A lone histidine sat among the many glutamates and aspartates of this binding site, which spanned helices and loops of a putative HAD superfamily hydrolase from Bacteroidota. The binder was a helical minibinder of 85 residues. All structures and binding effects described here were computed, not observed in experiments.

Target sequence: MKYKHLFFDLDHTLWDFETNEQETLLELYNSHALESRGIPSFEAFSVSYVEHNERLWDRFRKGFITRRELRDKRFRLTLIDFKIGDEKLTQKISDEFLEILPYKKALFPETKETLEYLAAKEYPMHMITNGFEETQLLKMKNAGIDHYFTHIVTSEVAGSLKPYREIFDYAIGKANTSATESIMIGDAMELDIKGAHGVGMDQVYFNPAKPPVDFQPTYVIGHLRELRNIL

Starting binder sequence: MRWRSLMRIMGYLLKDKSISDEEKRKIVARIYRIAKKSYGPNNSFVRRLREAYEALRSGELSPREAFDELRRLYEEAKKASEAAR

The predicted pose of the binder on its target:
Amino acid sequence: MKYKHLFFDLDHTLWDFETNEQETLLELYNSHALESRGIPSFEAFSVSYVEHNERLWDRFRKGFITRRELRDKRFRLTLIDFKIGDEKLTQKISDEFLEILPYKKALFPETKETLEYLAAKEYPMHMITNGFEETQLLKMKNAGIDHYFTHIVTSEVAGSLKPYREIFDYAIGKANTSATESIMIGDAMELDIKGAHGVGMDQVYFNPAKPPVDFQPTYVIGHLRELRNIL
Amino acid sequence: MRWRSLMRIMGYLLKDKSISDEEKRKIVARIYRIAKKSYGPNNSFVRRLREAYEALRSGELSPREAFDELRRLYEEAKKASEAAR
């Protein structure tokens, strides 16, 4: 076997973040009666939120804002797009989002079956995530996949984020392995794939939506069951 | 930004053909900026969006024509994703 250790991303790779996020946002849209407050549709709310959240995550990764600023600003800016300047509402929705989201359970198709197959082949499996530790641990536990992973490496634990070398070096060291004996499975070209490439680690690019790619990953899969053909 | 998120945003912004030419112009520009920031100026999909955006700015395409071109690009990208499954 070429690879001795498997490193996984969580969000958008195993845990279907977009589905879980949209369900959470829909609950909040309805429970706070956001239509009657001036947000004309769930789609309008969702599109505004996603755009702000993506921008603010980029700023957080670059060190321009704090975790607290990210968590608060994404909803504040979304409400402001609809002329709602209500800080109490902003804070309540922000808190509820963090309370609801990690209890959502959607996984990509055959996630558990694939992890079970890899565990039966005795692959040590580890997690590398840019998400925040408490939230990521809850997602894994509630989805029933936490027990497959030996080391769960978060930005808080490593003091670094993907795609920077330090988080990958930390994870490789924690697993007591080398980059050349390890492979990264993730969905984010710039974070997971190029990040792992930068430290000499091979990659599986999970690309179910099939967007155009410029960089050539070591492997490309559209469905998690395809890992059985590689590993 | 993930491809699924971009496709969701494009589907929402491009769905209503009855909006004004001013709104169509703003949507074309908005989609191009989002895609360029996420994938860079050299990405093949971004280059196709850029062609429509530049043609709109130069007057080679009307707002309606540029908006319809983005709709076509969106539908092609969606079909390509489905066919690859």

Every replacement was made in the binder, and each variant was built on the running best and compared with it.

## Variant 1: I9V

I9, in the binder's first helix, rested against target V47. Upon I9V, the complex was predicted to form more readily, and this variant became the running best. Valine kept the V47 contact, and binder S5 gained a backbone hydrogen bond to target E18. Trimming a methyl group may have let the helix settle more comfortably.

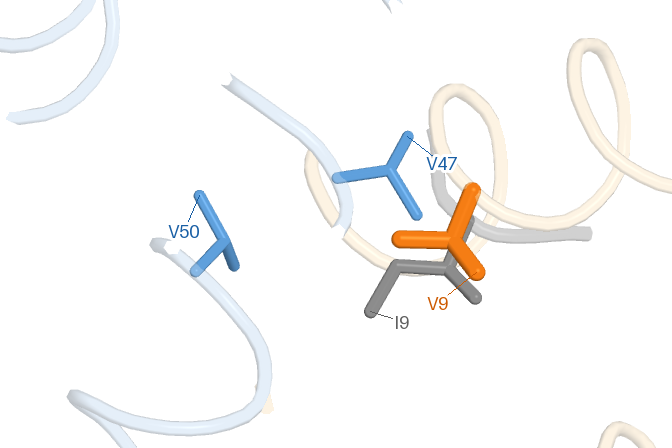
I9V beside target V47 and V50, with the old side chain in gray, the new one in orange and target residues in blue. Dashes in these pictures mark polar contacts in a single prediction; some don't hold up in repeat predictions, and the text doesn't count them.

## Variant 2: L13N

L13, one turn further along, had no consistent contact with the target. With L13N, the modelled complex formed less readily, so the replacement was set aside. Asparagine only grazed target V47, while the binder lost the contacts of S5 with target E18, V9 with V47 and I34 with E51. A polar group without a partner may have unsettled the packing nearby.

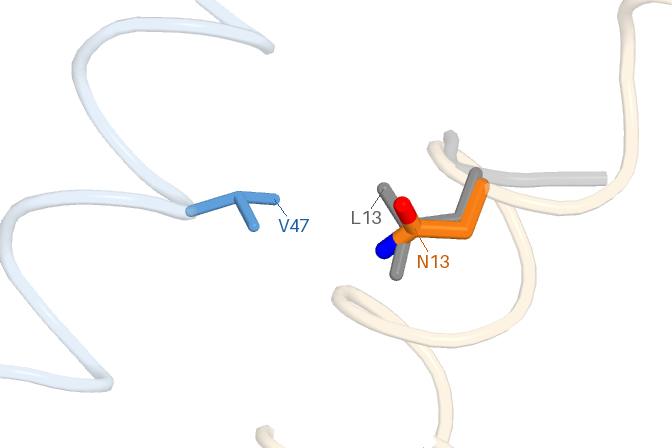
L13N shown with target V47.

## Variant 3: R4K

R4, in the first helix, formed salt bridges with target D16 and E18, lay against E18 and hydrogen-bonded to T19. Following R4K, predicted binding was much weaker, and arginine stayed. Lysine retained only the packing against E18. Charge alone was apparently insufficient: arginine's broad guanidinium group can engage several partners at once, which lysine's compact amine does less easily.

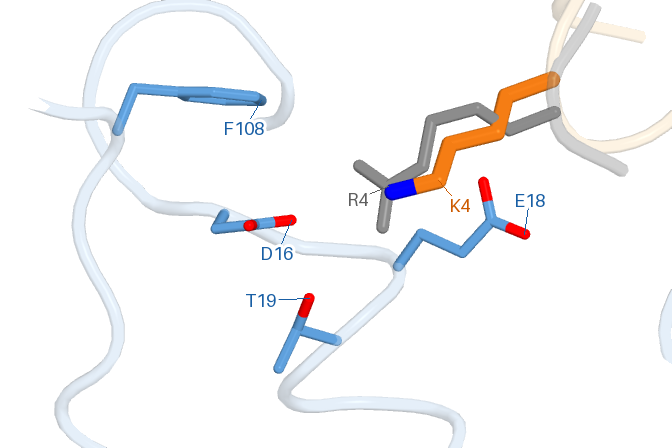
R4K among target D16, E18, T19 and F108.

## Variant 4: R30Y

R30, in the second helix, made a salt bridge with target E51. The R30Y change seemed to hurt predicted binding badly and was dropped. The variant had no reliable placement on the target, so its contacts could not be read. Losing the positive charge opposite E51 was a plausible cause.

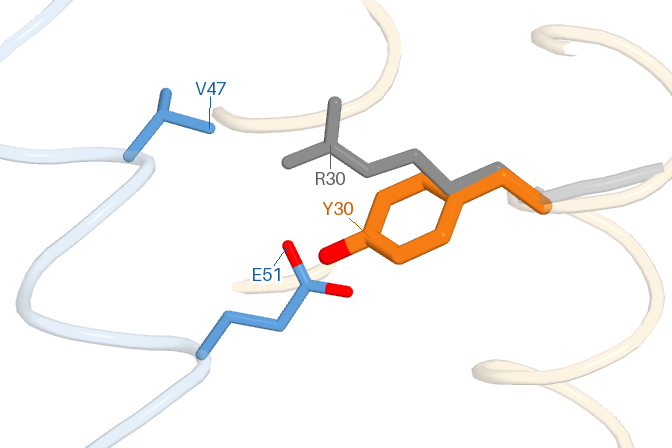
R30Y overlaid on the earlier design's pose, with target V47 and E51.

## Variant 5: R30W

Tryptophan next replaced the same arginine, the partner of target E51. The R30W complex was predicted to hold together far less tightly than the running best, which was retained. Again no trustworthy pose emerged. Both aromatic results suggested that a bulky, neutral ring was a poor substitute for a flexible cation here.

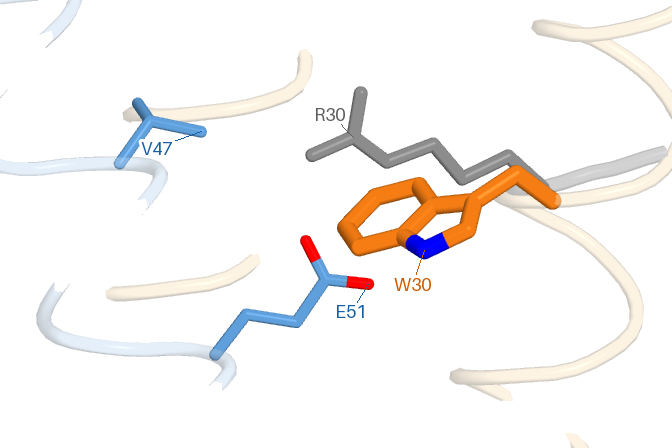
R30W superimposed on the earlier design's pose, near target V47 and E51.

## Variant 6: S44P

S44, in the third helix, made no lasting contact with the target. Basically, S44P left predicted binding about where it was, and serine was kept. Proline found no steady partner either. Its ring was probably tolerated because it sat near the start of the helix, where proline disrupts little.

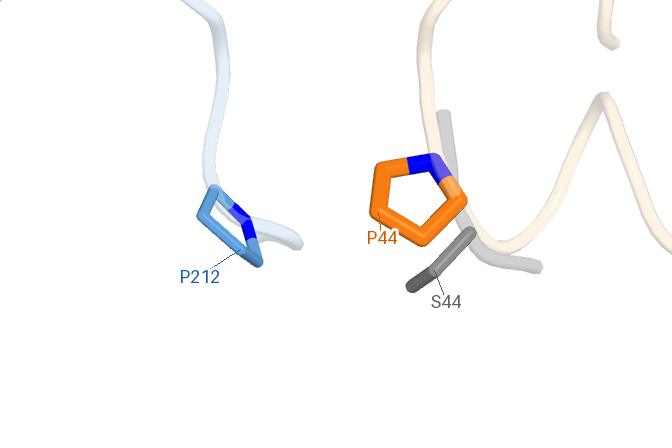
S44P shown with target P212.

## Variant 7: R2V+R4H+R8Q+R30K

Binder R2, in the N-terminal loop, touched target H12 and paired with D187. R4 engaged D16, E18 and T19, R8 in the first helix paired with E18 and touched Q22, and R30 paired with E51. Upon R2V+R4H+R8Q+R30K, the complex was predicted to form far less readily, and the set was discarded. No dependable pose was found. Stripping so much positive charge from a binder facing an acidic surface was a likely cause, though no single replacement could be blamed.

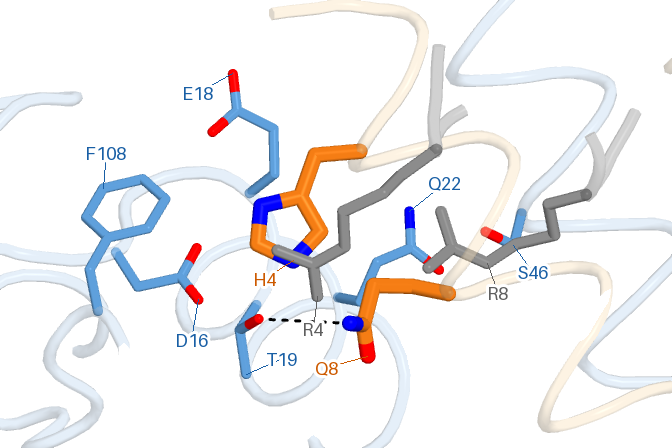
R4H and R8Q with target D16, E18, T19, Q22, S46 and F108.

## Variant 8: M1K+R2Q+Y12H+N43P

Binder M1, at the N-terminus, lay against target E51 and E54, with a backbone hydrogen bond to E54. R2 engaged target H12 and D187, binder Y12 in the first helix covered E43, A44 and V47, and loop residue N43 brushed V213. With M1K+R2Q+Y12H+N43P, the modelled complex formed much less readily, leaving the running best unchanged. The pose was too uncertain to interpret. Losing R2's charge or Y12's broad ring could have contributed, but the effects were inseparable.

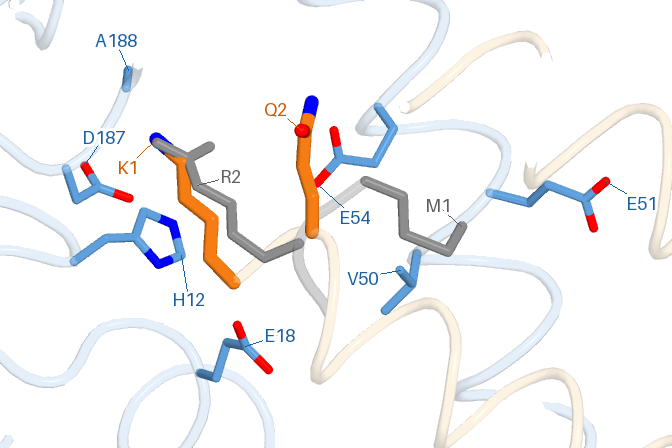
R2Q and M1K overlaid on the earlier design's pose, with target H12, E18, V50, E51, E54 and D187.

## Variant 9: S5H

S5, in the first helix, hydrogen-bonded to target E18 through both backbone and side chain. Following S5H, the binder was predicted to bind more weakly, so serine remained. Histidine pressed against E18 and V50 and hydrogen-bonded to E21, while binder F45 reached target P212. These additions apparently did not repay the lost hydrogen bonds to E18, which a small residue may have been better placed to make.

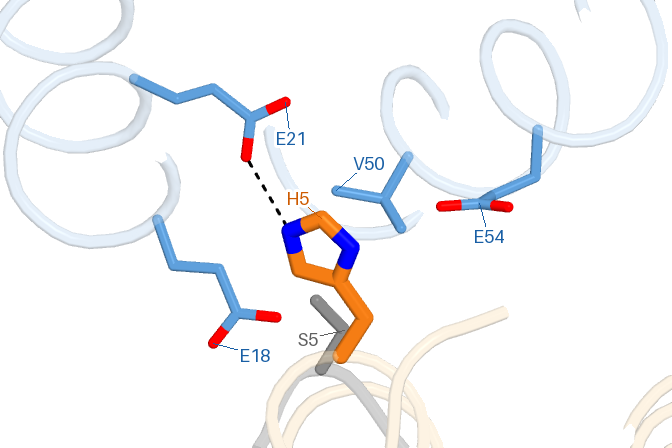
S5H among target E18, E21, V50 and E54.

## Variant 10: M1Y

M1 leaned on target E51 and E54, its backbone bonded to E54. The M1Y change seemed to hurt in the predictions and was not carried forward. Tyrosine kept the backbone bond and packed against V50 and E54, but both this position and binder I34 lost touch with E51. The rigid ring may have fitted less well than methionine's pliable chain.

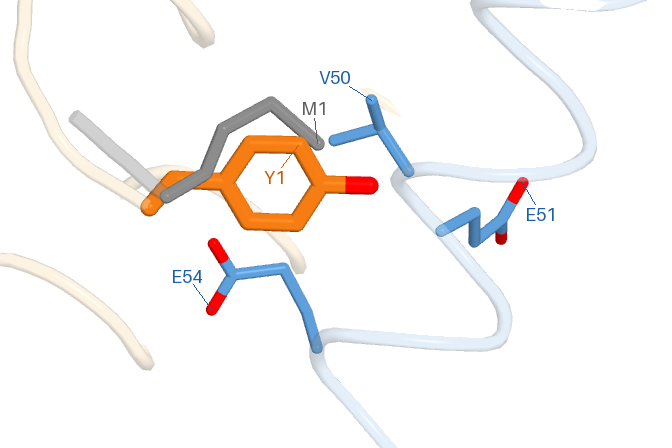
M1Y beside target V50, E51 and E54.

## Variant 11: L13N+R30K+I34L+K37M

Binder L13 had no steady target contact, nor by this stage did K37 in the second helix. R30 paired with target E51, and I34, between R30 and K37, rested on it. The L13N+R30K+I34L+K37M complex was predicted to hold more tightly than the running best, and this variant took its place.

N13 hydrogen-bonded to target E51, and K30 kept the salt bridge while also packing against that glutamate. L34 covered E51 and E54, and M37 lay along E54, R55 and D58. Binder V9 shifted from target V47 to E51, M1 reached V50, and S38 hydrogen-bonded to E54.

Charged side chains have nonpolar stems, which probably gave leucine and methionine a surface to rest on. L13N had been unfavorable alone, but here it found a polar partner, suggesting that its value depended on its neighbors. The gain belonged to the set as a whole.

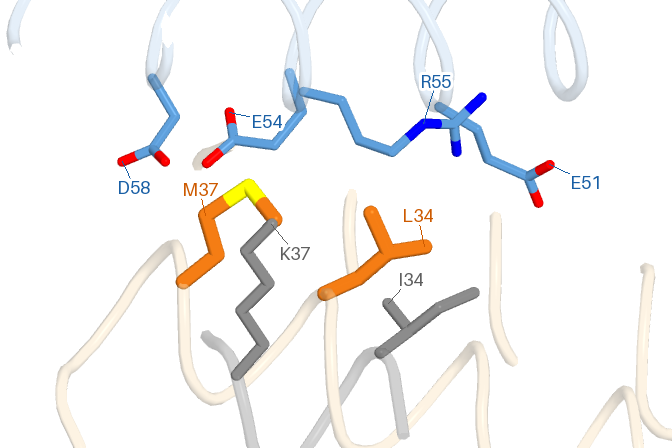
K37M and I34L with target E51, E54, R55 and D58.

## Variant 12: R2E

R2 lay against target H12 and D187 and made a salt bridge with the latter. Basically, R2E pushed predicted binding downward, and arginine was retained. Glutamate still touched H12, but it lost D187 and brought a negative charge close to target E18. Binder M1 also lost V50. Exchanging attraction for repulsion was the likely reason.

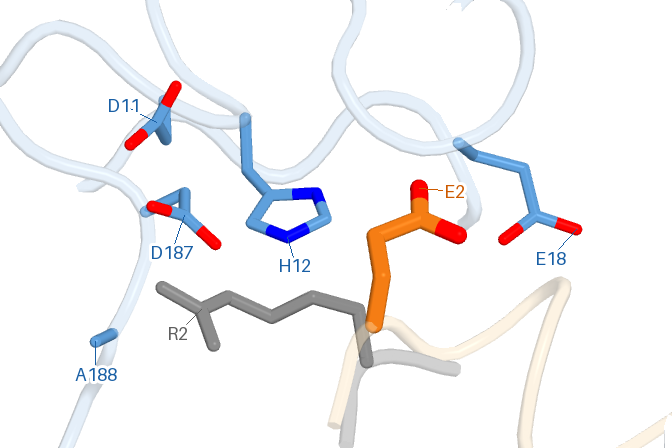
R2E among target D11, H12, E18, D187 and A188.

## Variant 13: M1I

M1 now rested on target V50 and E54, still with its backbone bond to E54. Upon M1I, the complex was predicted to form far less readily, and methionine stayed. Isoleucine made the same contacts, so these did not explain the large drop. Together with M1Y, the result hinted at a preference for an unbranched, flexible chain.

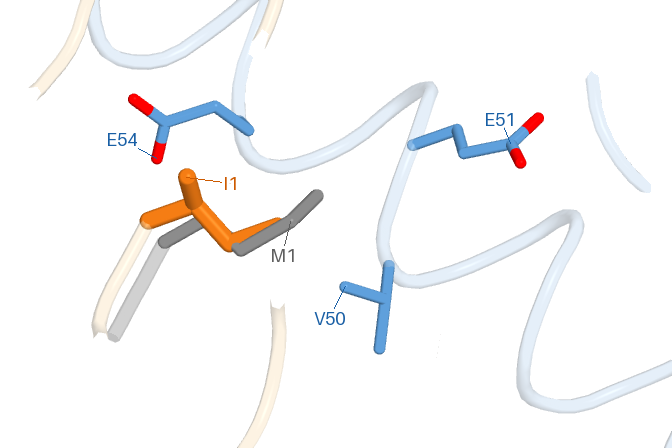
M1I beside target V50, E51 and E54.

## Variant 14: S38A

S38, in the second helix, hydrogen-bonded to target E54. With S38A, the modelled complex formed more readily, giving a new running best. Alanine bonded to E54 through its backbone. Binder R2 gained a backbone hydrogen bond to target E18, and binder N42 made a main-chain bond with V213. Binder W3 traded target P211 for K210, which binder A84 no longer touched. The hydroxyl seemed dispensable, and alanine's preference for helices may have helped.

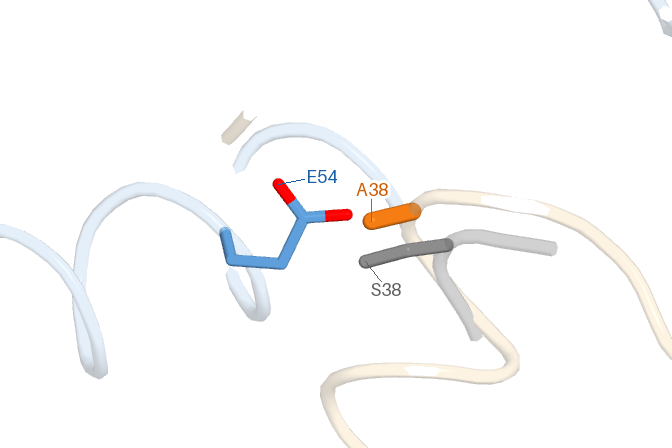
S38A shown with target E54.

## Variant 15: S5R

S5 still held target E18 through backbone and side-chain hydrogen bonds. Following S5R, predicted binding was much weaker, and the replacement was dropped. Arginine kept the backbone bond, packed against E18 and V50, and formed salt bridges with E21 and E54. Binder R8 gained a salt bridge to E18, and W3 reached target P211 and P212. However, binder M1 lost V50 and R2 lost its hold on E18. As with histidine, a larger residue may have crowded this spot despite its new contacts.

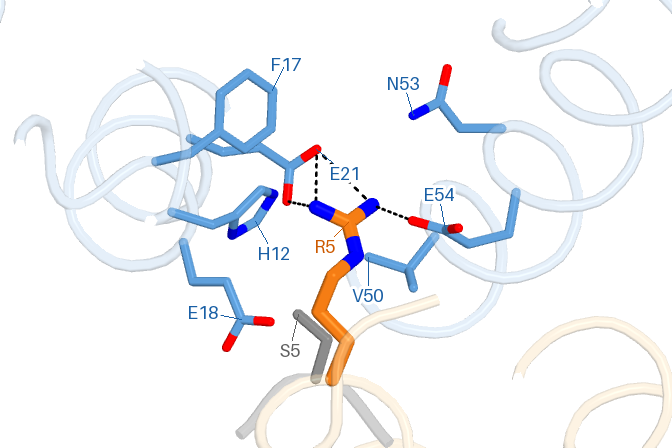
S5R with target H12, F17, E18, E21, V50, N53 and E54.

## Variant 16: M37K

M37 stretched along target E54, R55 and D58. The M37K change, a return to the starting residue, seemed to hurt predicted binding severely, so methionine was kept. Lysine touched D58 and formed a salt bridge with it, but gave up E54 and R55 and approached the like charge of target K62. Binder R2 lost E18 and N42 lost its main-chain bond with V213, although W3 and R8 gained contacts. This reversal isolated position 37, where neutral packing appeared more valuable than an ion pair beside another cation.

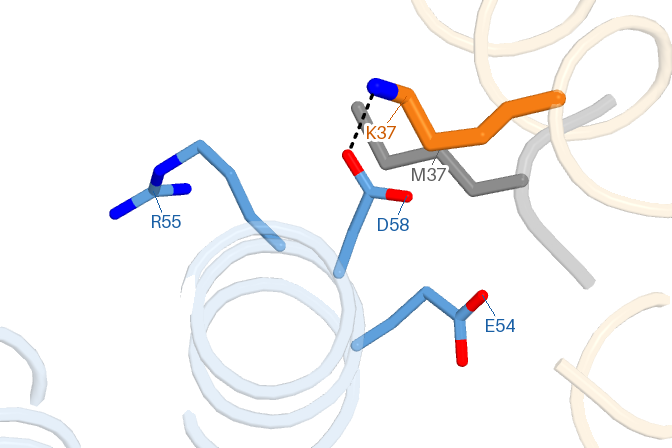
M37K beside target E54, R55 and D58.

## Variant 17: R2K+W3N+N43Y+R47F

Binder R2 engaged target H12, E18 and D187, and W3, in the first helix, rested on A209 and K210. N43 skimmed K210, P211 and V213, while R47, in the third helix, leaned on V213. The R2K+W3N+N43Y+R47F complex was predicted to hold far less tightly than the running best and was set aside. It had no credible pose. Removing tryptophan's large surface or arginine's guanidinium might have mattered, but neither replacement was tested alone.

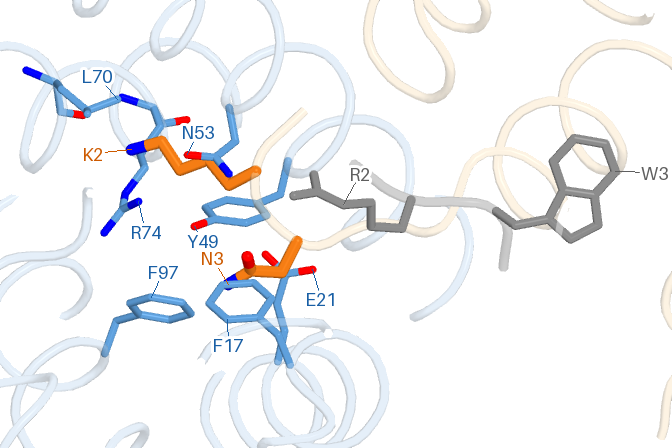
R2K and W3N laid onto the earlier design's pose, with target F17, E21, Y49, N53, L70, R74 and F97.

## Variant 18: V9L+N43P+F45Y+R47K

Binder V9 touched target E51, and N43 lightly brushed the loop around P211. In the third helix, F45 rested on target K210 and R47 on V213. Basically, V9L+N43P+F45Y+R47K pushed predicted binding sharply downward, and the running best stood. Without a reliable pose, the cause remained unclear. N43P also appeared in variant 8, but never by itself.

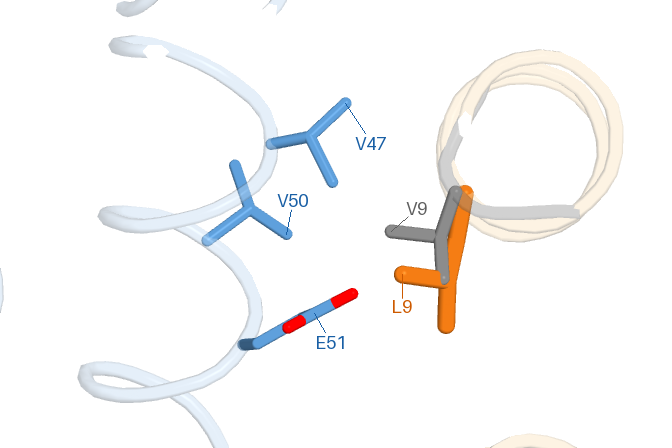
V9L superimposed on the earlier design's pose, with target V47, V50 and E51.

## What the predictions favored

The overall best was variant 14, carrying I9V+L13N+R30K+I34L+K37M+S38A. It was predicted to bind far better than the starting design, with a confidently modelled interface.

Final binder sequence: MRWRSLMRVMGYNLKDKSISDEEKRKIVAKIYRLAKMAYGPNNSFVRRLREAYEALRSGELSPREAFDELRRLYEEAKKASEAAR

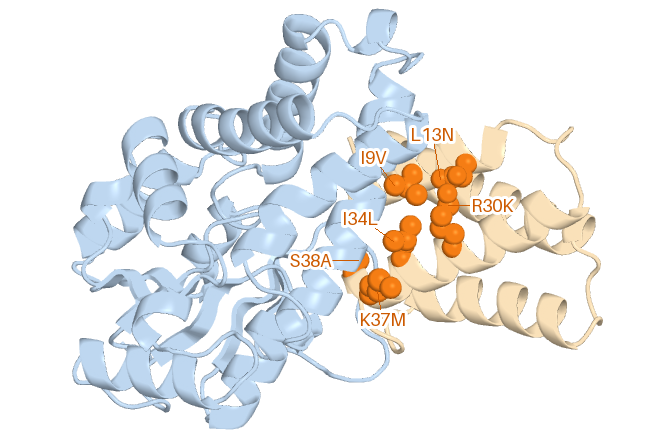
The whole final complex, with the target in pale blue, the binder in pale orange and side chains that differ from the start as orange spheres.

At the binder's N-terminal end, the predictions favored arginine at position 4, facing target D16, E18 and T19, and arginine at position 2, facing H12 and D187. Flexible methionine suited position 1, small serine suited position 5, and valine was preferred to isoleucine at position 9.

Along the target helix bearing E51, E54 and D58, they favored a mixture of polar pairing and nonpolar packing. Binder K30 and N13 met E51, L34 and M37 covered the stems of charged side chains, and alanine sufficed at position 38. Binder Y12 lay over target E43, A44 and V47, while W3, N42, F45 and R47 met the loop from A209 to D214, though these were never varied singly.

The predictions disfavored lysine at positions 4 and 37, an acid at 2, aromatic rings at 30, tyrosine or isoleucine at 1, bulky residues at 5, and asparagine at 13 without the accompanying replacements. Even on this acidic target, extra salt bridges did not ensure better predicted binding when they came at the expense of neighboring contacts.